# Binder design against the Fels-1 prophage-like protein

Target, the Fels-1 prophage-like protein: MKNNVIETYRRRILKAALLRHQRKTGSNCLVIKLNKGGINTVELTEILLDGLLRKLERLAISEYGNVEGVKAIKGIYSSAVDVNGSGEFLTDCGKELIDELISELVEFVKKQKVEAPKTEGHEMGGSDGTDSDTNS

Starting minibinder: QSISFKGLSKKKSKRLARLFLEAVEEDEPIIIMKIKNRLIKKGKSEKEALKLAKEIVKEIKEDFEEIINQ

Nothing here was tested at the bench: all structures and effects on binding are a model's predictions.

## Design 1

Problem: How do F20Y and D27E, in the first helix, change the starting binder's standing?

Solution: The variant ranks higher and becomes the working design, the basis for further swaps. Binder Tyr20 keeps phenylalanine's contacts with target Leu30, Leu48 and Leu52. Binder Asp27 paired with target Arg58, while the longer Glu27 forms salt bridges with both Arg54 and Arg58. That reach may help, though neither swap is tested alone.

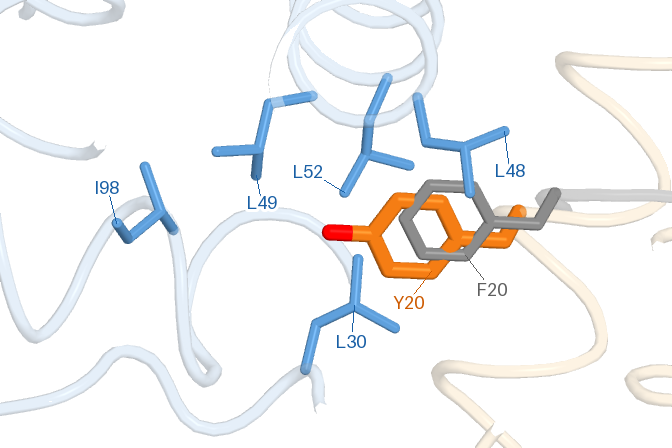
F20Y, with the old side chain gray, the new one orange, and target residues including Leu30, Leu48 and Leu52 blue. Here and below, any dashes link polar atoms that lie close in one sampled model; the description keeps to bonds found in a majority of the models.

## Design 2

Problem: What follows from F5K in the strand and R15F in the first helix?

Solution: The rank is about the same, so the working design stays. Binder position 5 leaves target Cys29 and Leu30, and position 15 leaves target Ser103. The binder shifts, losing contacts at its N-terminus but gaining hydrogen bonds to target Leu101 and Glu104, which may compensate.

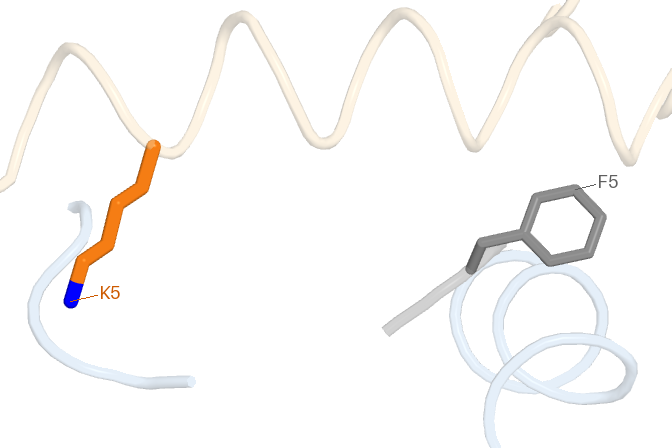
F5K, with the old binder overlaid on the new pose and no target residue near enough to draw.

## Design 3

Problem: How does the binder fare with G7N, in the loop after the strand, and K12W, in the first helix?

Solution: It scores below the working design. Binder Lys12 formed a salt bridge with target Glu100, whereas uncharged Trp12 only grazes target Leu101. Position 7 has no lasting contact either way. The pose shifts too, and the lost charge pair may contribute to the drop.

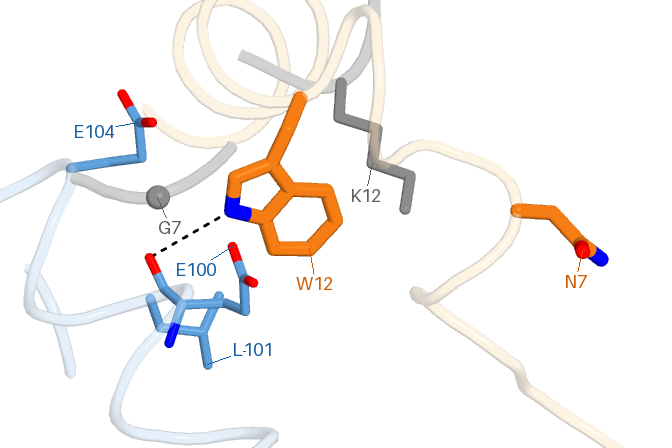
K12W and G7N near target Glu100, Leu101 and Glu104, with the old binder overlaid on the new pose.

## Design 4

Problem: What about G7R in that loop and K10G in the first helix?

Solution: The design ranks about level and is not kept. Neither position engages the target before or after. The binder shifts, giving up target Ile32, Lys33 and Leu34 for contacts with Leu101 and Glu104, apparently an even trade.

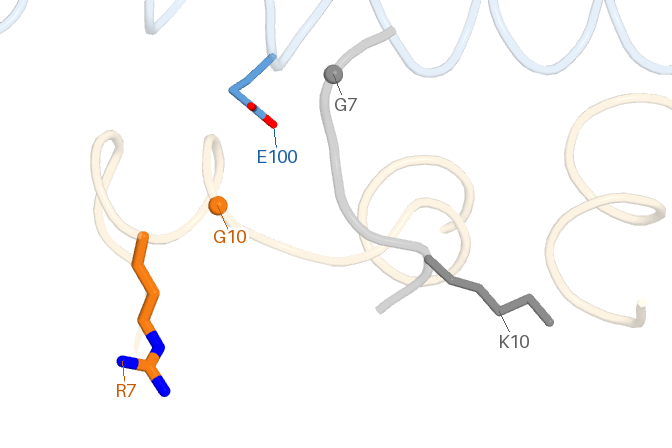
G7R and K10G with target Glu100, the old binder overlaid on the new pose.

## Design 5

Problem: What do K6L, just past the strand, and F64L, in the second helix, do?

Solution: The result is expected to be a weaker binder. Binder position 6 keeps its hydrogen bond to target Cys29, which needs only backbone atoms. Binder Phe64 rested against target Leu30 and Leu48, but Leu64 holds neither, suggesting that leucine is too small to reach this hydrophobic patch.

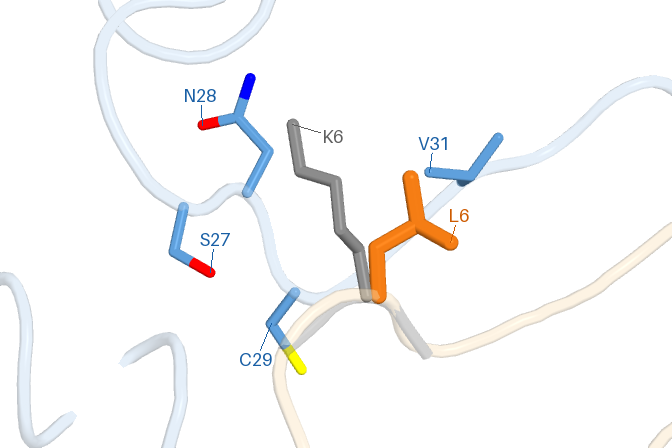
K6L beside target Ser27, Asn28, Cys29 and Val31.

## Design 6

Problem: Where does the binder rank with G7K in the loop and Y20V in the first helix?

Solution: It ranks lower. Binder Tyr20 spanned target Leu30, Leu48 and Leu52; Val20 reaches only Leu52, and the pose moves. Binder Lys7 makes no lasting contact, so the missing ring is the likelier cause.

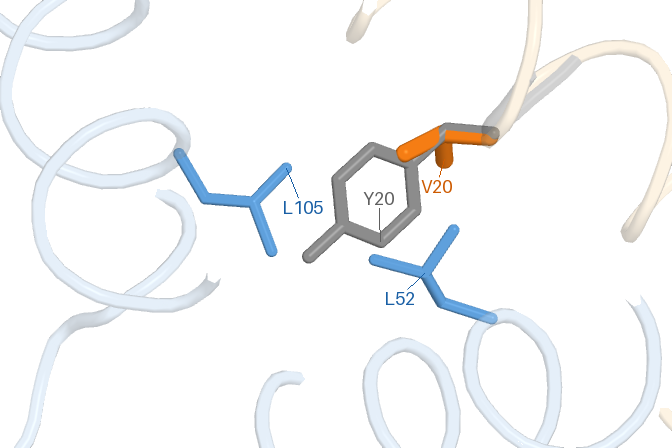
Y20V near target Leu52 and Leu105, with the old binder overlaid on the new pose.

## Design 7

Problem: What happens with G7Q in the loop and I31F in the first helix?

Solution: The rank hardly moves, and neither swap is kept. Binder Gln7 stays free, while Phe31 extends isoleucine's contact with target Ile47 to Leu48 and Gly51. Losses elsewhere, including binder Tyr20 against target Leu30, may cancel the gain.

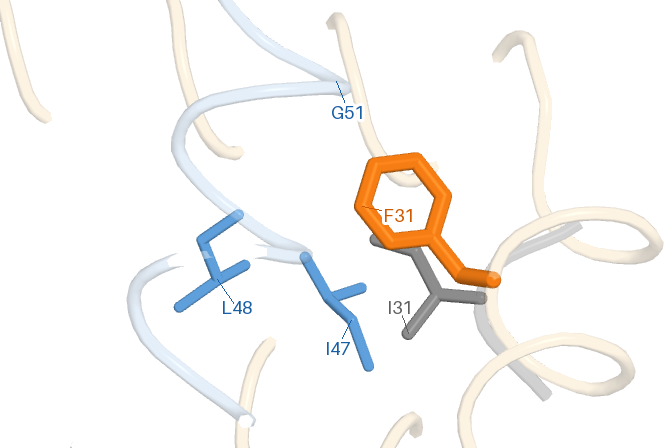
I31F beside target Ile47, Leu48 and Gly51.

## Design 8

Problem: How do R15K and L19S, both in the first helix, compare?

Solution: This version scores above the working design and replaces it. Binder Arg15 lay against target Ser103; Lys15 instead forms a salt bridge with target Glu104. Binder Ser19 keeps leucine's contact with target Ser103 but releases Ile102 and Val106. The new charge pair may outweigh that loss, or the smaller residue may let the helix settle, since binder Ala23 now meets target Leu52.

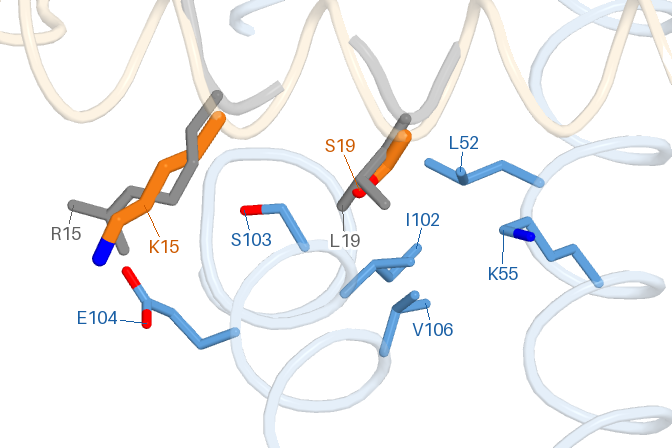
L19S and R15K among target residues including Ile102, Ser103, Glu104 and Val106.

## Design 9

Problem: What comes of R38I in the first helix and K44Y in the following loop?

Solution: It is roughly a tie, so the working design stands. Binder position 38 exchanges salt bridges to target Glu43 and Glu46 for packing against Ile39 and Glu43. Binder Tyr44 hydrogen-bonds to the backbone of target Gly37, which lysine only brushed, perhaps balancing the loss.

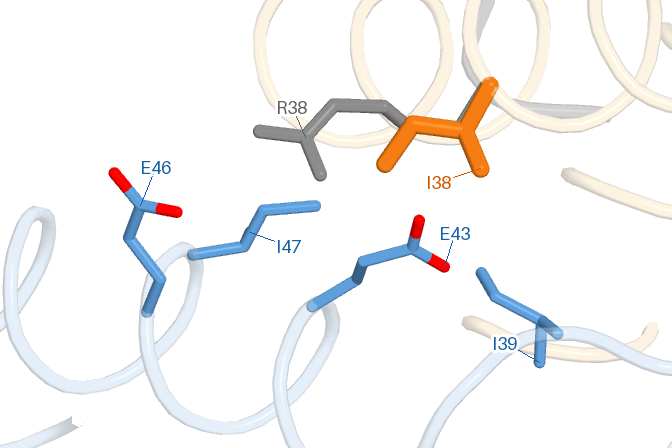
R38I near target Ile39, Glu43, Glu46 and Ile47.

## Design 10

Problem: How does L8M, in the loop after the strand, fare with E27I in the first helix?

Solution: The pair ranks far lower. Binder Leu8 sat against target Cys29 and Glu100, while Met8 merely skims Asp99. Binder Ile27 meets target Gly51 instead of Arg58, and binder Glu26 also loses its salt bridge to that arginine. Either swap, or these wider losses, could be responsible.

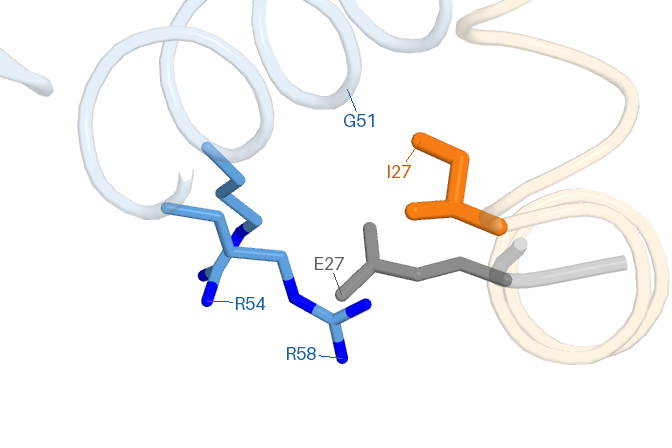
E27I near target Gly51, Arg54 and Arg58.

## Design 11

Problem: What is the effect of F5W in the strand and I56D in the second helix?

Solution: The design scores far below the working design, and the model cannot place it reliably. Binder Phe5 had touched target Cys29 and Leu30, and binder Ile56 target Leu34 and Lys36. Tryptophan may be too bulky, and aspartate may suit a hydrophobic contact poorly.

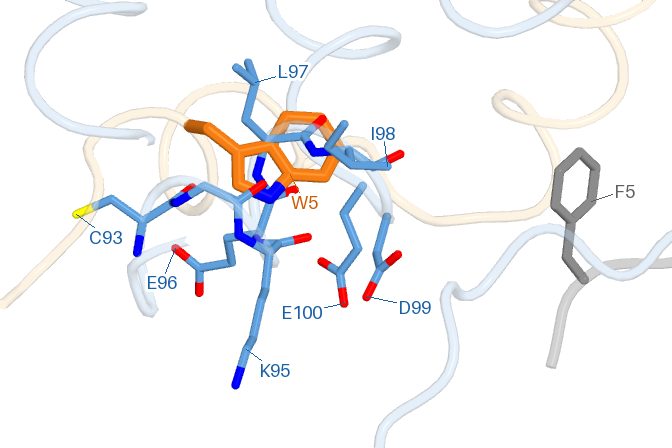
F5W overlaid on the earlier design's pose, near target residues Cys93 through Glu100.

## Design 12

Problem: What if the first helix carries R18M and I35K?

Solution: A much weaker binder is expected, with no dependable pose. Binder Arg18 had no lasting partner, but Ile35 nestled against target Ile39 and Leu44. Putting a charge against those nonpolar side chains is the more plausible cause.

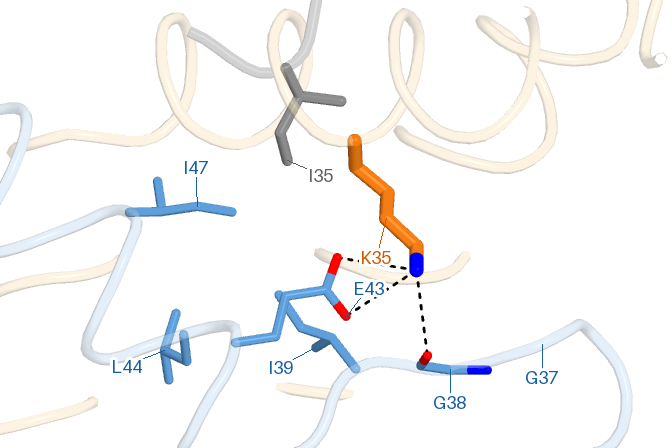
I35K with target residues including Ile39, Leu44 and Ile47.

## Design 13

Problem: Where do K42Y in the first helix and I60Q in the second leave the binder?

Solution: It ranks far lower, and its placement is uncertain. Binder Lys42 had touched target Gly38 and paired with Glu43, while binder Ile60 lay against target Leu48. Removing the charge from one site or adding polarity to the other could explain the fall.

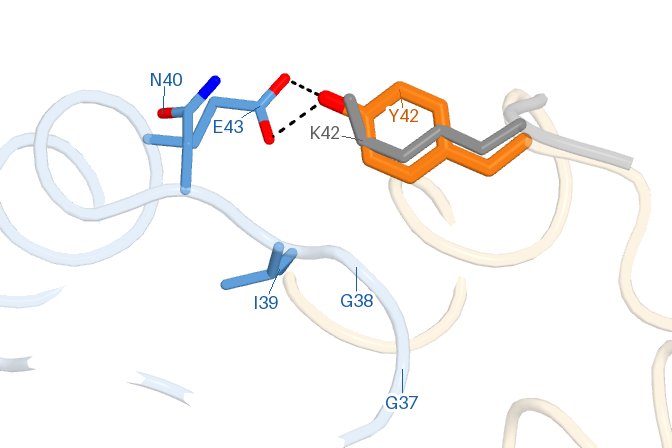
K42Y near target residues including Gly38 and Glu43.

## Design 14

Problem: How does the binder respond to E27M and I31T in the first helix?

Solution: It scores about level, and the swaps are not carried forward. Binder Met27 leans on target Arg54 instead of pairing with Arg58, and the smaller Thr31 keeps only a faint touch on target Ile47. The salt bridge from position 27 thus seems dispensable, so its loss alone is unlikely to explain design 10.

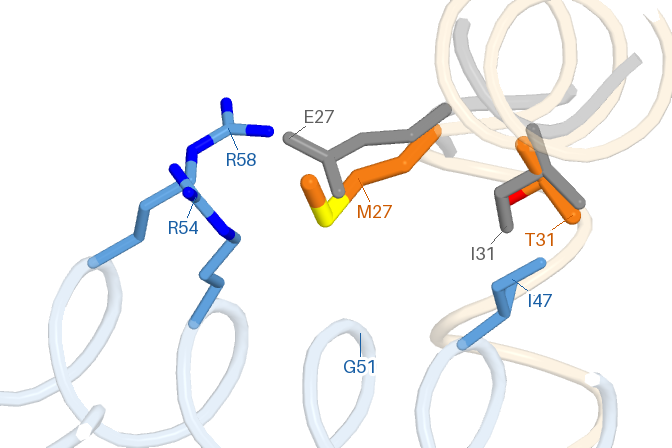
E27M and I31T near target Ile47, Gly51, Arg54 and Arg58.

## Design 15

Problem: What results from E22I in the first helix and E55L in the second?

Solution: This is expected to be a much weaker binder. Binder Ile22 still lies against target Lys55 but cannot make glutamate's salt bridges to Lys55 and Lys110. Binder position 55 loses just a glancing contact with target Lys36, which points to position 22 as the larger loss.

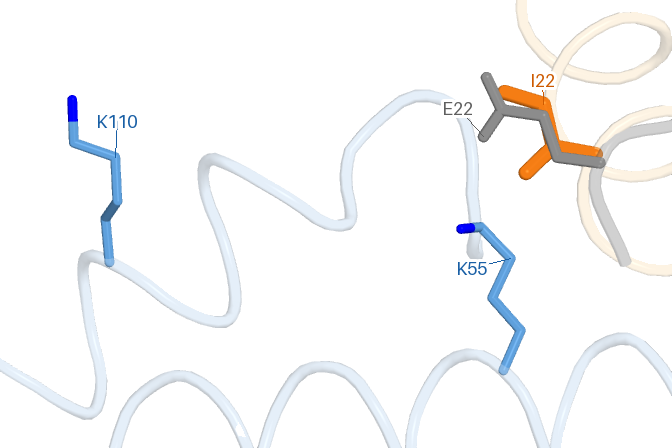
E22I with target Lys55 and Lys110.

## Design 16

Problem: And R18N in the first helix with E55Y in the second?

Solution: The rank is essentially unchanged, and the working design stays. Binder Asn18 newly brushes target Glu107 and Lys110, while Tyr55 gives up the light touch on target Lys36. Binder Glu55 looks replaceable, supporting the reading of design 15.

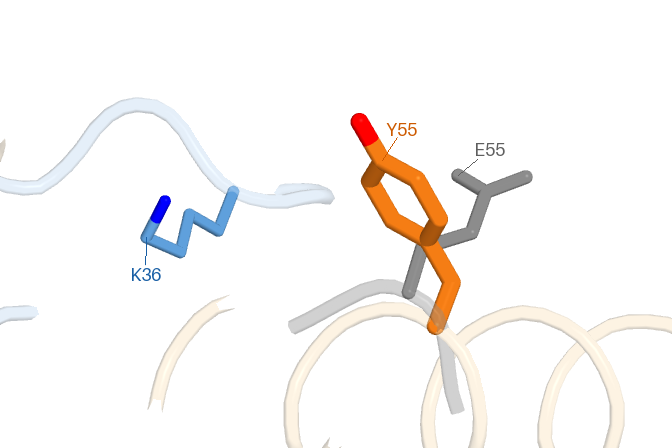
E55Y near target Lys36.

## Design 17

Problem: How do E26N in the first helix and E59L in the second perform?

Solution: Together they score far below the working design. Binder Asn26 loses glutamate's salt bridges to target Lys55 and Arg58. Binder Leu59 touches target Lys36 without a charge to pair with it, and leaves target Leu34. Lost charge complementarity probably matters, though each swap's share is unknown.

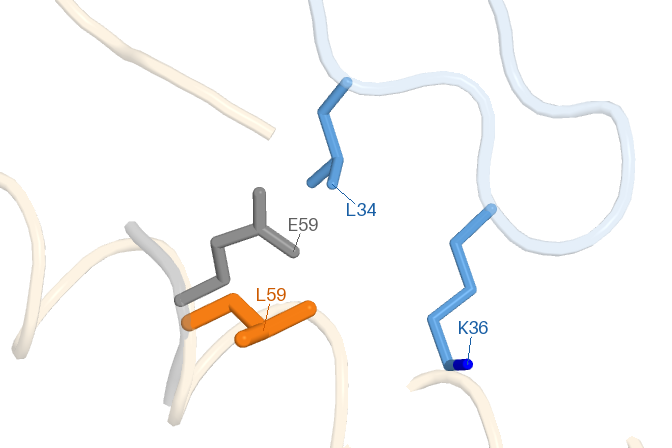
E59L beside target Leu34 and Lys36.

## Design 18

Problem: What do F5Y in the strand and N69S in the second helix bring?

Solution: The design ranks far lower. Binder Tyr5 keeps target Leu30 but loses Cys29, as does binder Leu8; position 69 has no lasting contact either way. The added hydroxyl may fit poorly in this pose. Yet lysine was tolerated with a shifted pose in design 2, and the contacts do not fully explain so large a drop.

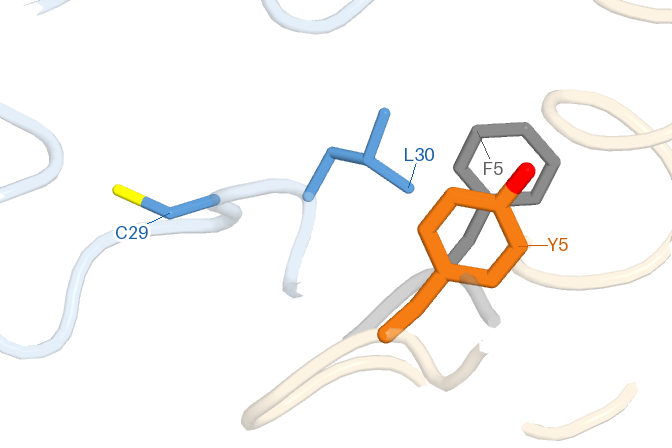
F5Y beside target Cys29 and Leu30.

## Design 19

Problem: What happens with S19E and A23W in the first helix?

Solution: The variant scores far below the working design. Binder Glu19 still meets target Ser103, and Trp23 adds target Gly51 to alanine's contacts with Leu52 and Lys55. However, binder Glu22 stops packing against target Lys55, and binder Glu26 loses its salt bridge to target Arg58. The bulky ring may displace these neighbors, though the new charge could also contribute.

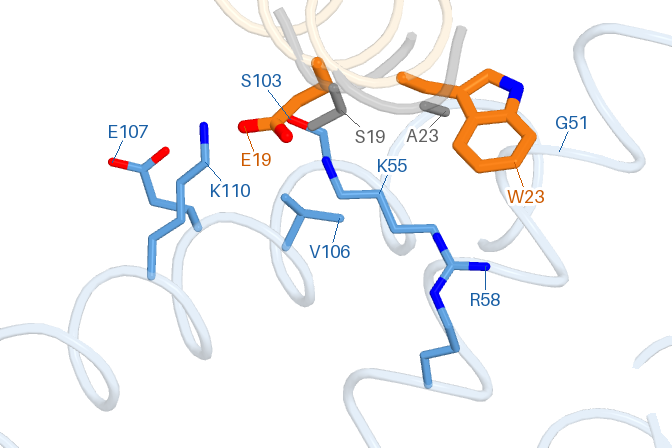
A23W and S19E among target residues including Gly51, Lys55, Arg58 and Ser103.

## What this target wants

Design 8 ranks highest overall, carrying R15K, L19S, F20Y and D27E: QSISFKGLSKKKSKKLARSYLEAVEEEEPIIIMKIKNRLIKKGKSEKEALKLAKEIVKEIKEDFEEIINQ

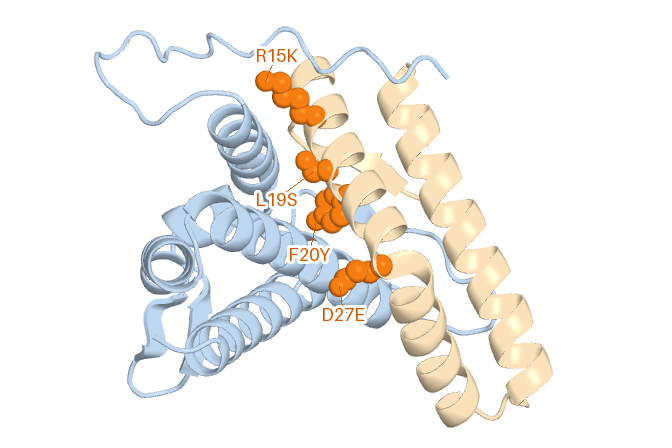
The whole final complex, with the target pale blue, the binder pale orange and side chains changed from the start as orange spheres.

The predictions favor a binder whose Ser2, Ser4 and Lys6 pair through the backbone with target Lys33, Val31 and Cys29, supported in this pose by binder Phe5 and Leu8. They favor an aromatic ring at binder position 20 over target Leu30, Leu48 and Leu52, and hydrophobic side chains at binder positions 35, 56, 60 and 64.

Around that core, they favor matched charges: binder Glu22, Glu26 and Glu59 facing target Lys55, Lys110, Arg58 and Lys36, and binder Lys12, Lys15 and Lys42 facing target Glu100, Glu104 and Glu43. Small residues appear to suit binder positions 19 and 23, while 7, 10, 18, 27, 31, 38, 44 and 55 each accept some change.

Because the swaps came in pairs, single-position lessons remain inferences. The predictions argue against neutralizing the binder's acids at 22, 26 and 59, making 35, 56 or 60 polar, shrinking the rings at 20 and 64, or adding bulk at 5 and 23.